Mutating a minibinder against a LysM domain-containing protein

The target is a LysM domain-containing protein from Oscillospiraceae.

Target sequence: MEMVTYTVRPGNTLYAIAQFFGTTVKKIAEANGLSCPYTIYPGQQLVLPIDQIKSPRYYVVRPGDTIVSIADRYGLELENILALNNLEDPNIIYPGQILRLTK

Starting binder: SAEEERELLKILRPLMREADRTYNKYLESGDEKDEKEVERIKAKMKRIARERGYNFDDLLPFLI

Structure prediction before any mutation:
């Protein structure tokens, strides 16, 4: 199980975040000490306990990631990731950025 | 098409919010009926997406 830090964006809900990352609202709430009414706010940092056994279609960039390190982790071709995301500069990615890893 | 996707997202977003509210209720109640209702809403979203030619998981970045 991996612990990923995610910064809440406007309009996000815990349920949608959980579905996107393949975890549950219960696990997120427990990891972050959230209780009723489970309100989250844009800019809030959440720790997401994620079980990533397979290459996800979408991936949230973590601190310290590079396109190369992400490609190596999932056995993907760097060039394909660049093309799927229309990246002009492969060296400019930042934590919280959403990347498409597979078609 | 981009138009079809936008219309689908308009249908799915309220359901995602309903699922969120229902899950929060489940966390407070512990009642399996609330958990089953969340699963019903998820199944409904998956069915609606499938009927329009979409895989629900592919839409998640736009529903988050």
């Amino acid at each position: 199980m991996e612990m990923v830090t995610y910064t809440v964006r406007p309009g996000n809900t815990l349920y949608a975040i959980a579905q996107f990352f393949g975890t549950t609202v219960k696990k997120i709430a427990e990891a972050n000490g959230l209780s009723c009414p489970y309100t989250i706010y844009p800019g809030q940092q959440l720790v997401l306990p994620i079980d990533q056994i397979k290459s996800p279609r979408y991936y949230v960039v973590r601190p310290g990631d590079t396109i190369v390190s992400i490609a190596d982790r999932y056995g993907l071709e760097l060039e394909n990731i660049l093309a799927l995301n229309n990246l002009e500069d492969p060296n400019i990615i930042y934590p919280g950025q959403i990347l498409r890893l597979t078609k | 098409s981009a138009e079809e996707e936008r219309e689908l997202l308009k249908i799915l977003r309220p359901l995602m919010r309903e699922a969120d509210r229902t899950y929060n209720k489940y966390l407070e109640s512990g009642d399996e009926k609330d958990e089953k209702e969340v699963e019903r809403i998820k199944a409904k979203m998956k069915r609606i997406a499938r009927e329009r030619g979409y895989n629900f998981d592919d839409l998640l970045p736009f529903l988050i």

None of these binders was made or assayed, so all structures and binding effects are computed predictions.

1. The starting binder served as the first template, meaning the best design so far. N55->D changed a loop residue with no steady hold on the target. The variant was predicted to bind about as well as the template, which stayed. D55 gained a salt bridge to target R57, but binder D20 lost its hydrogen bond to the target's L14 backbone and binder E28 stopped packing against target Y38. The changes may have cancelled out.

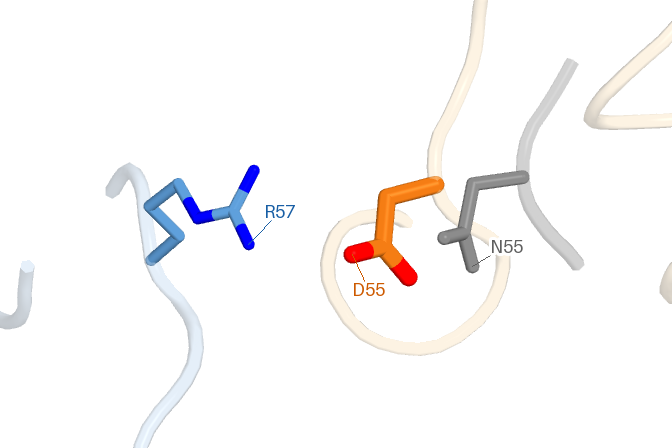
N55->D near target R57, with the old side chain gray, the new one orange and target residues blue. Here and below, any dashes link polar atoms that lie close in one sampled model; the text counts only contacts that most of the models share.

2. R17->L + Y23->F + K42->R altered an arginine that grazed target T13, a tyrosine lying against target Y15 and V25, and a lysine hydrogen-bonded to target Q19. As I read the prediction, this was a loss for binding. No reliable pose emerged. Removing the tyrosine hydroxyl or reshaping the group offered to Q19 could have mattered, but the three mutations could not be separated.

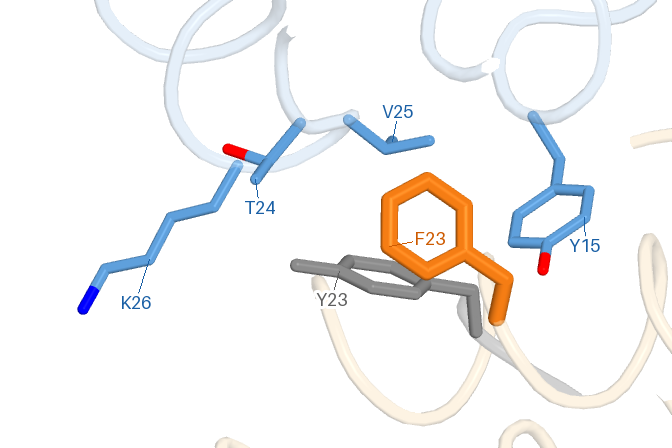
Y23->F overlaid on the template's pose, with target Y15, V25 and K26.

3. D58->W replaced the helix 3 aspartate that formed a salt bridge with target R57. Against the template, predicted binding favored the template by a wide margin. The variant could not be placed with confidence. Since this was a lone mutation, losing the charge pair, adding a bulky indole, or both were the likely causes.

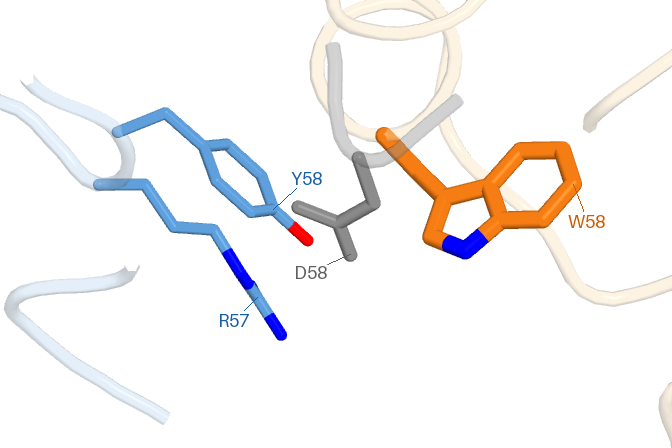
D58->W overlaid on the template's pose, with target R57 and Y58.

4. A19->S + E28->D + L60->I changed three contact residues. A19 sat against target Y15, E28 packed against target C36 and Y38 and hydrogen-bonded to the latter, and L60 rested on target Q19 and F20. The variant was expected to bind much less tightly than the template, and its pose was uncertain. Though conservative on paper, these swaps added polarity, shortened reach and moved a branch point, any of which might spoil a close fit.

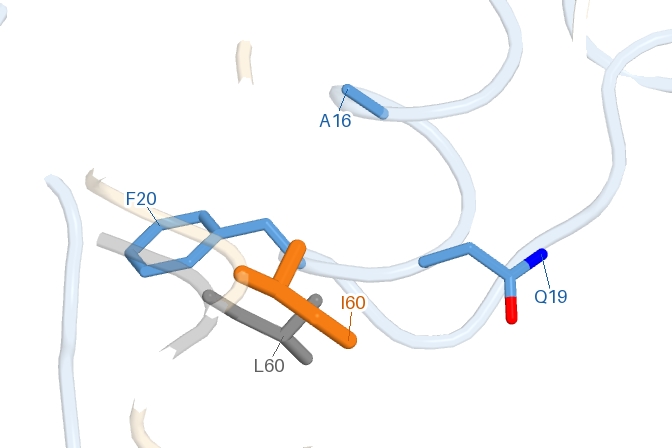
L60->I overlaid on the template's pose, with target A16, Q19 and F20.

5. R17->T + A19->G + D20->M fell in helix 1, where R17 brushed target T13 and A19 met target Y15. D20 lay against both and hydrogen-bonded to the target's L14 and Y15 backbone. After these mutations, predicted affinity was far lower, with no dependable pose. Methionine cannot reproduce a carboxylate's hydrogen bonds, and glycine tends to loosen helices, so I suspected both.

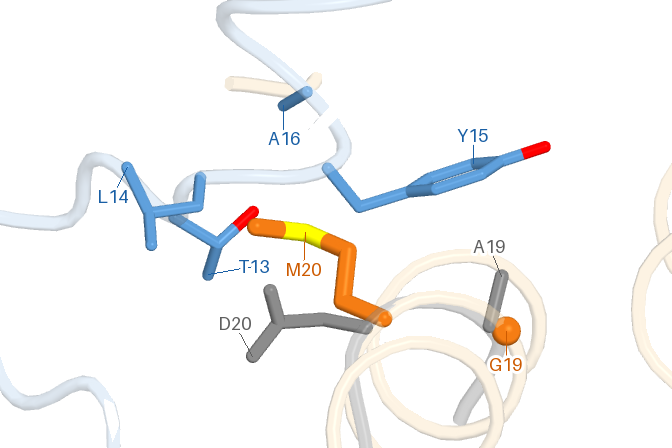
D20->M and A19->G overlaid on the template's pose, with target T13, L14, Y15 and A16.

6. E28->L + K42->N + I64->H replaced the binder's partners for target C36 and Y38 (E28) and target Q19 (K42), plus its last residue. I64 nestled against target A16, I17 and F20, its backbone hydrogen-bonded to target N12. The variant was predicted to bind far less avidly than the template. Its placement was unreliable. A polar histidine plausibly suited that greasy patch poorly, though the other mutations may have contributed.

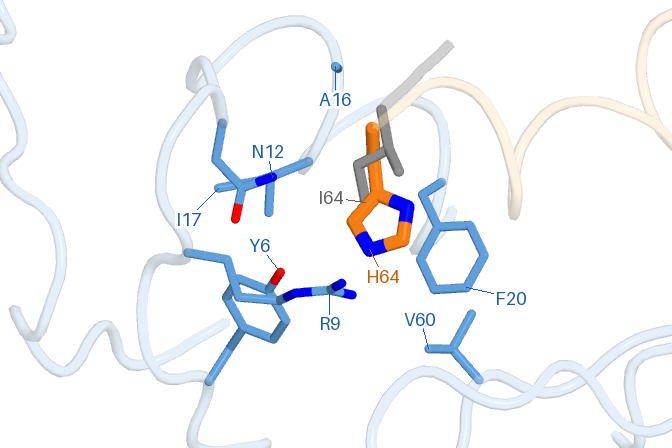
I64->H with target N12, A16, I17 and F20 among the surrounding residues.

7. D20->H + L27->V + L63->D changed the aspartate bonded to the target's backbone, a leucine lying on target K26 and Y38, and a leucine just reaching target A16. I read the prediction as a large loss for binding. No trustworthy pose was found. Losing D20 was one candidate cause, alongside the shorter reach at 27 and a new charge beside the nonpolar patch.

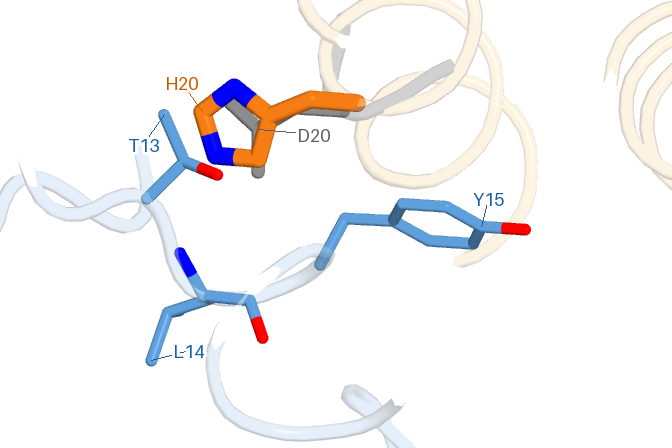
D20->H overlaid on the template's pose, with target T13, L14 and Y15.

8. E4->A + Y23->Q paired a residue with no lasting target contact and the tyrosine against target Y15 and V25. In predicted binding, the advantage went to the variant, which became the template. Q23 kept both neighbors, A4 stayed off the interface, and binder L27 now also packed against target V25. A slimmer side chain at 23 may have let the helix settle closer, but alanine's helix preference could also have helped.

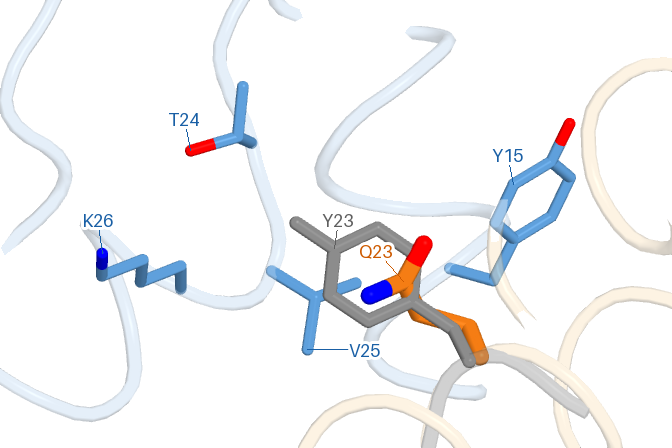
Y23->Q with target Y15, T24, V25 and K26.

9. D20->S changed only the aspartate, which in this template touched target T13 and Y15 and hydrogen-bonded to the Y15 backbone. The variant was expected to bind much more weakly than the template. S20 retained T13 but lost both the packing and the hydrogen bond with Y15. Serine was probably too short, and lacked the negative charge that suits exposed backbone NH groups at the start of a target helix.

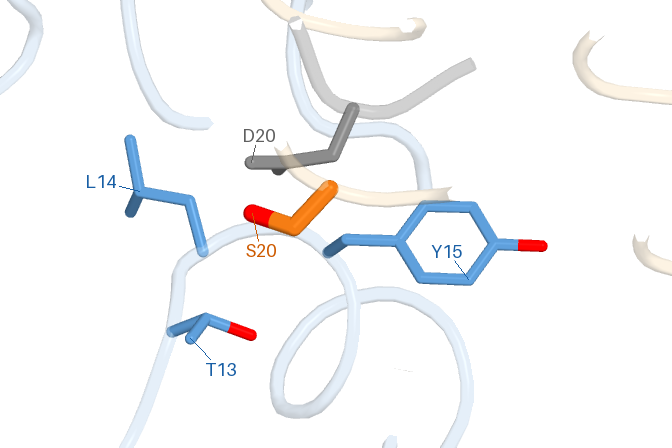
D20->S with target T13, L14 and Y15.

10. D20->Q put a longer, neutral side chain at the same spot beside target T13 and Y15. Afterward, computed affinity was far lower, and the binder had no convincing pose. Glutamine can accept hydrogen bonds, so polarity alone apparently was not enough. The site seemed to need aspartate's length, its charge or both.

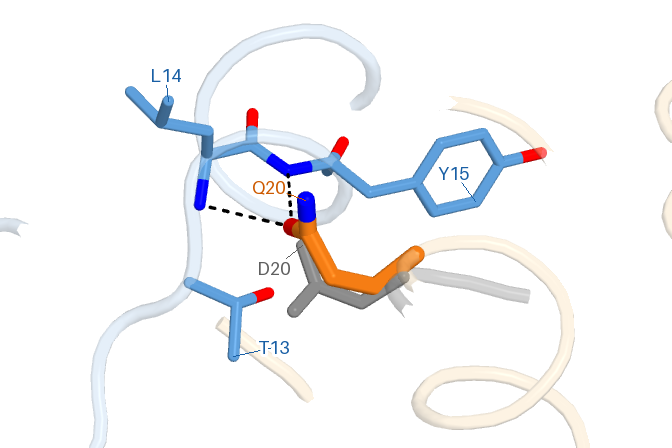
D20->Q with target T13, L14 and Y15.

11. D20->E + Q23->N + E28->D lengthened the residue at the target's Y15 backbone and shortened those reaching target Y15 and V25 (Q23) and target C36 and Y38 (E28). The variant was predicted to bind far less avidly than the template. E20 still packed against target T13 and Y15 but made no backbone hydrogen bond, N23 lost V25, and D28 only skimmed its partners. Each functional group was preserved, which suggested that reach mattered, though no single swap could be blamed.

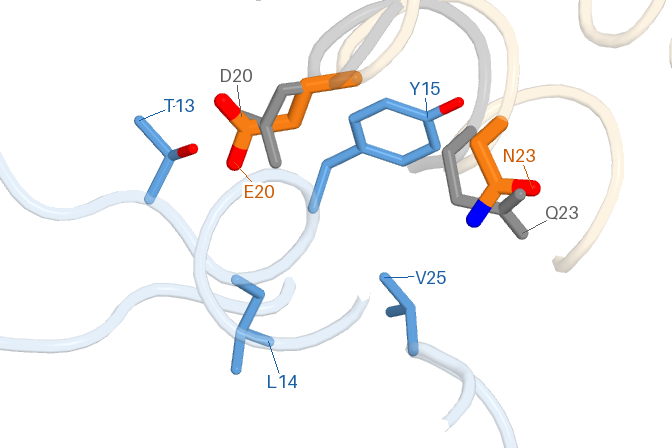
D20->E and Q23->N with target T13, L14, Y15 and V25.

12. A19->V + N24->Y enlarged residues that sat against target Y15 and Y38, respectively. To my eye, the prediction showed a heavy loss for binding. V19 kept Y15, while Y24 added target L14 and a hydrogen bond to the target's Y38 backbone. However, binder L27 lost target V25, binder V38 lost target Y15, and binder K42 traded its hydrogen bond with target Q19 for packing on Y15. The added bulk probably shifted the binder out of its fit.

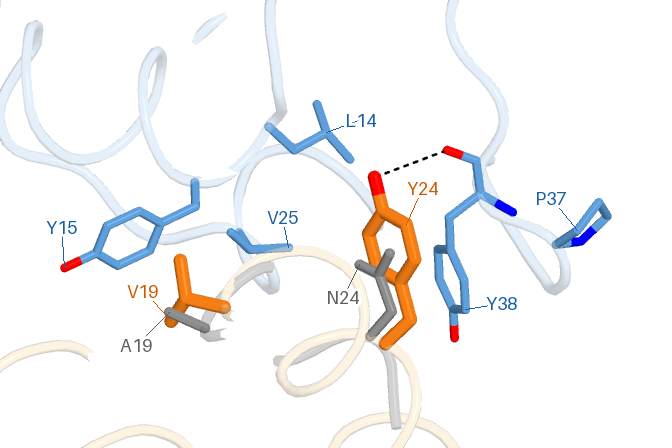
N24->Y and A19->V with target L14, Y15, V25 and Y38.

13. L63->M replaced the helix 3 leucine that lightly touched target A16. Compared with the template, the variant had the advantage in predicted binding and took its place. M63 only brushed target N12 and A16, and binder I64 lost its backbone hydrogen bond to N12. The gain belonged to this one mutation, but the contacts did not explain it.

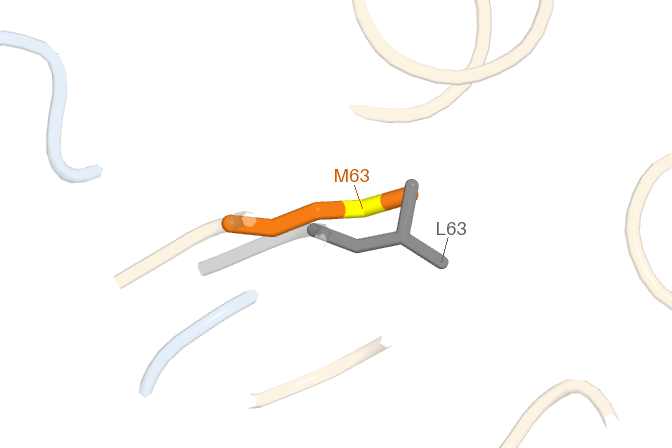
L63->M, with no target residue close enough to be drawn.

14. D20->R + E28->S replaced two acidic residues. D20 was hydrogen-bonded to the target's L14 and Y15 backbone, while E28 lay along target C36 and Y38 and bonded to that tyrosine. The variant was expected to bind far less tightly than the template, and no credible pose appeared. Arginine is long, positive and a hydrogen-bond donor, a likely mismatch for backbone NH groups. Serine may also have fallen short of Y38.

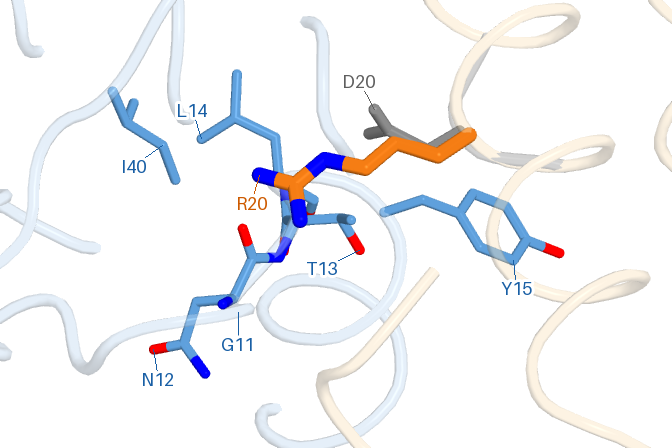
D20->R overlaid on the template's pose, with target T13, L14 and Y15.

15. N24->W + L27->V + E28->T reworked the residues around target Y38, with L27 also contacting target K26 and E28 target C36. After the change, predicted affinity was much lower. W24 spread across target L14, V25, A29 and Y38, but V27 merely grazed target V25 and K26, and T28 hardly reached Y38. The large ring may have propped the helix away while its shortened neighbors lost their grip.

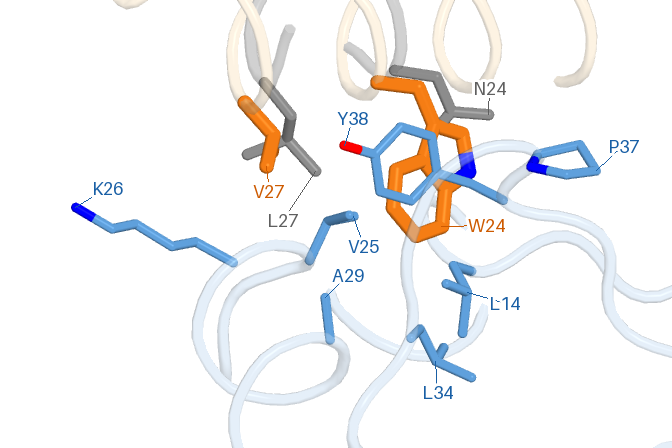
N24->W and L27->V with target L14, V25, K26, A29 and Y38.

16. E5->T + N24->I + P61->K changed a residue with no steady target contact, the asparagine on target Y38, and a proline against target F20 and Y58. The variant was predicted to bind more avidly than the template and replaced it. T5 stayed off the interface, I24 kept Y38, and K61 only brushed F20. Binder M63 gained a backbone hydrogen bond to target N12 and binder I64 reached target F21, while binder E28 lost its hydrogen bond to Y38. Isoleucine may have suited the tyrosine ring, or removing proline may have let the binder's tail settle, but neither was tried alone.

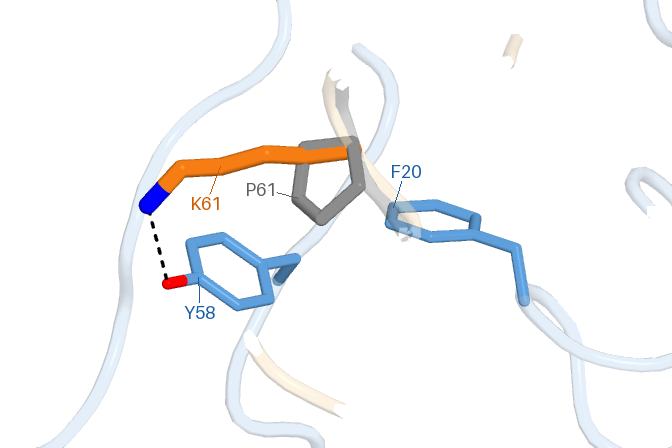
P61->K with target F20 and Y58.

17. E28->L + K61->A replaced the glutamate packed against target C36 and Y38 and the lysine grazing target F20. The way I saw it, the modelled result was a loss for binding, so the template stayed. L28 kept both partners, and the backbones of binder A61 and I64 each hydrogen-bonded to target R62. These contacts did not account for the drop, although losing either charge might have mattered.

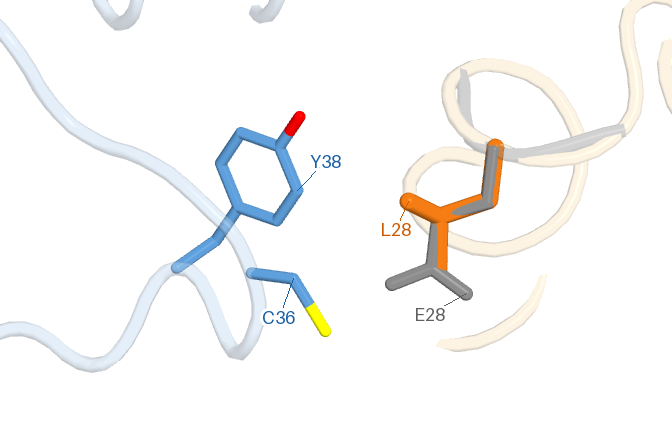
E28->L with target C36 and Y38, the template overlaid on the variant's pose.

The best design overall was variant 16, carrying E4->A + E5->T + Y23->Q + N24->I + L63->M + P61->K. It was predicted to bind far better than the starting binder, with a confidently modelled interface.

Final binder: SAEATRELLKILRPLMREADRTQIKYLESGDEKDEKEVERIKAKMKRIARERGYNFDDLLKFMI

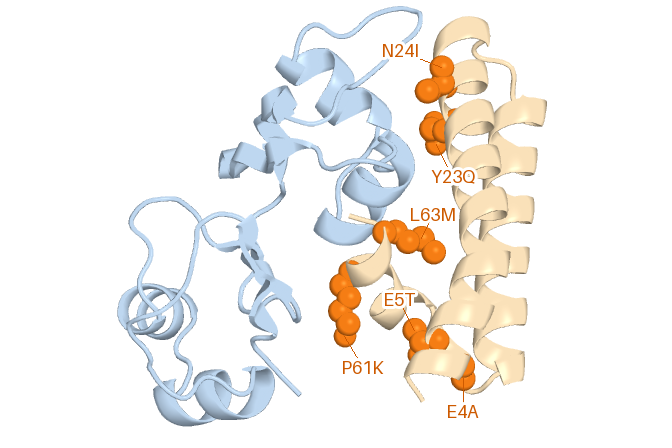
The whole final complex, with the target pale blue, the binder pale orange and side chains that differ from the start as orange spheres.

The predictions most clearly favored aspartate at binder position 20, hydrogen-bonded to the target's L14 and Y15 backbone. Every variant replacing it fared far worse, including the lone serine and glutamine swaps. Around target Y15, they favored binder M16, a small A19, Q23 and V38, with K42 bonded to target Q19. Near target Y38, they favored binder I24, L27 and E28. Variants with large aromatics at 24 or shorter residues at 27 or 28 did poorly, though always alongside other mutations.

At the binder's C-terminus, the predictions favored nonpolar L60 on target Q19 and F20, methionine over leucine at 63, and I64 on the patch formed by target Y6, A16, I17, F20 and F21. They argued against tryptophan at binder position 58, even though the D58 salt bridge was absent from the final interface, and less directly against histidine at 64 or aspartate at 63. Overall, they favored side chains of the right reach over bulky ones that added contacts.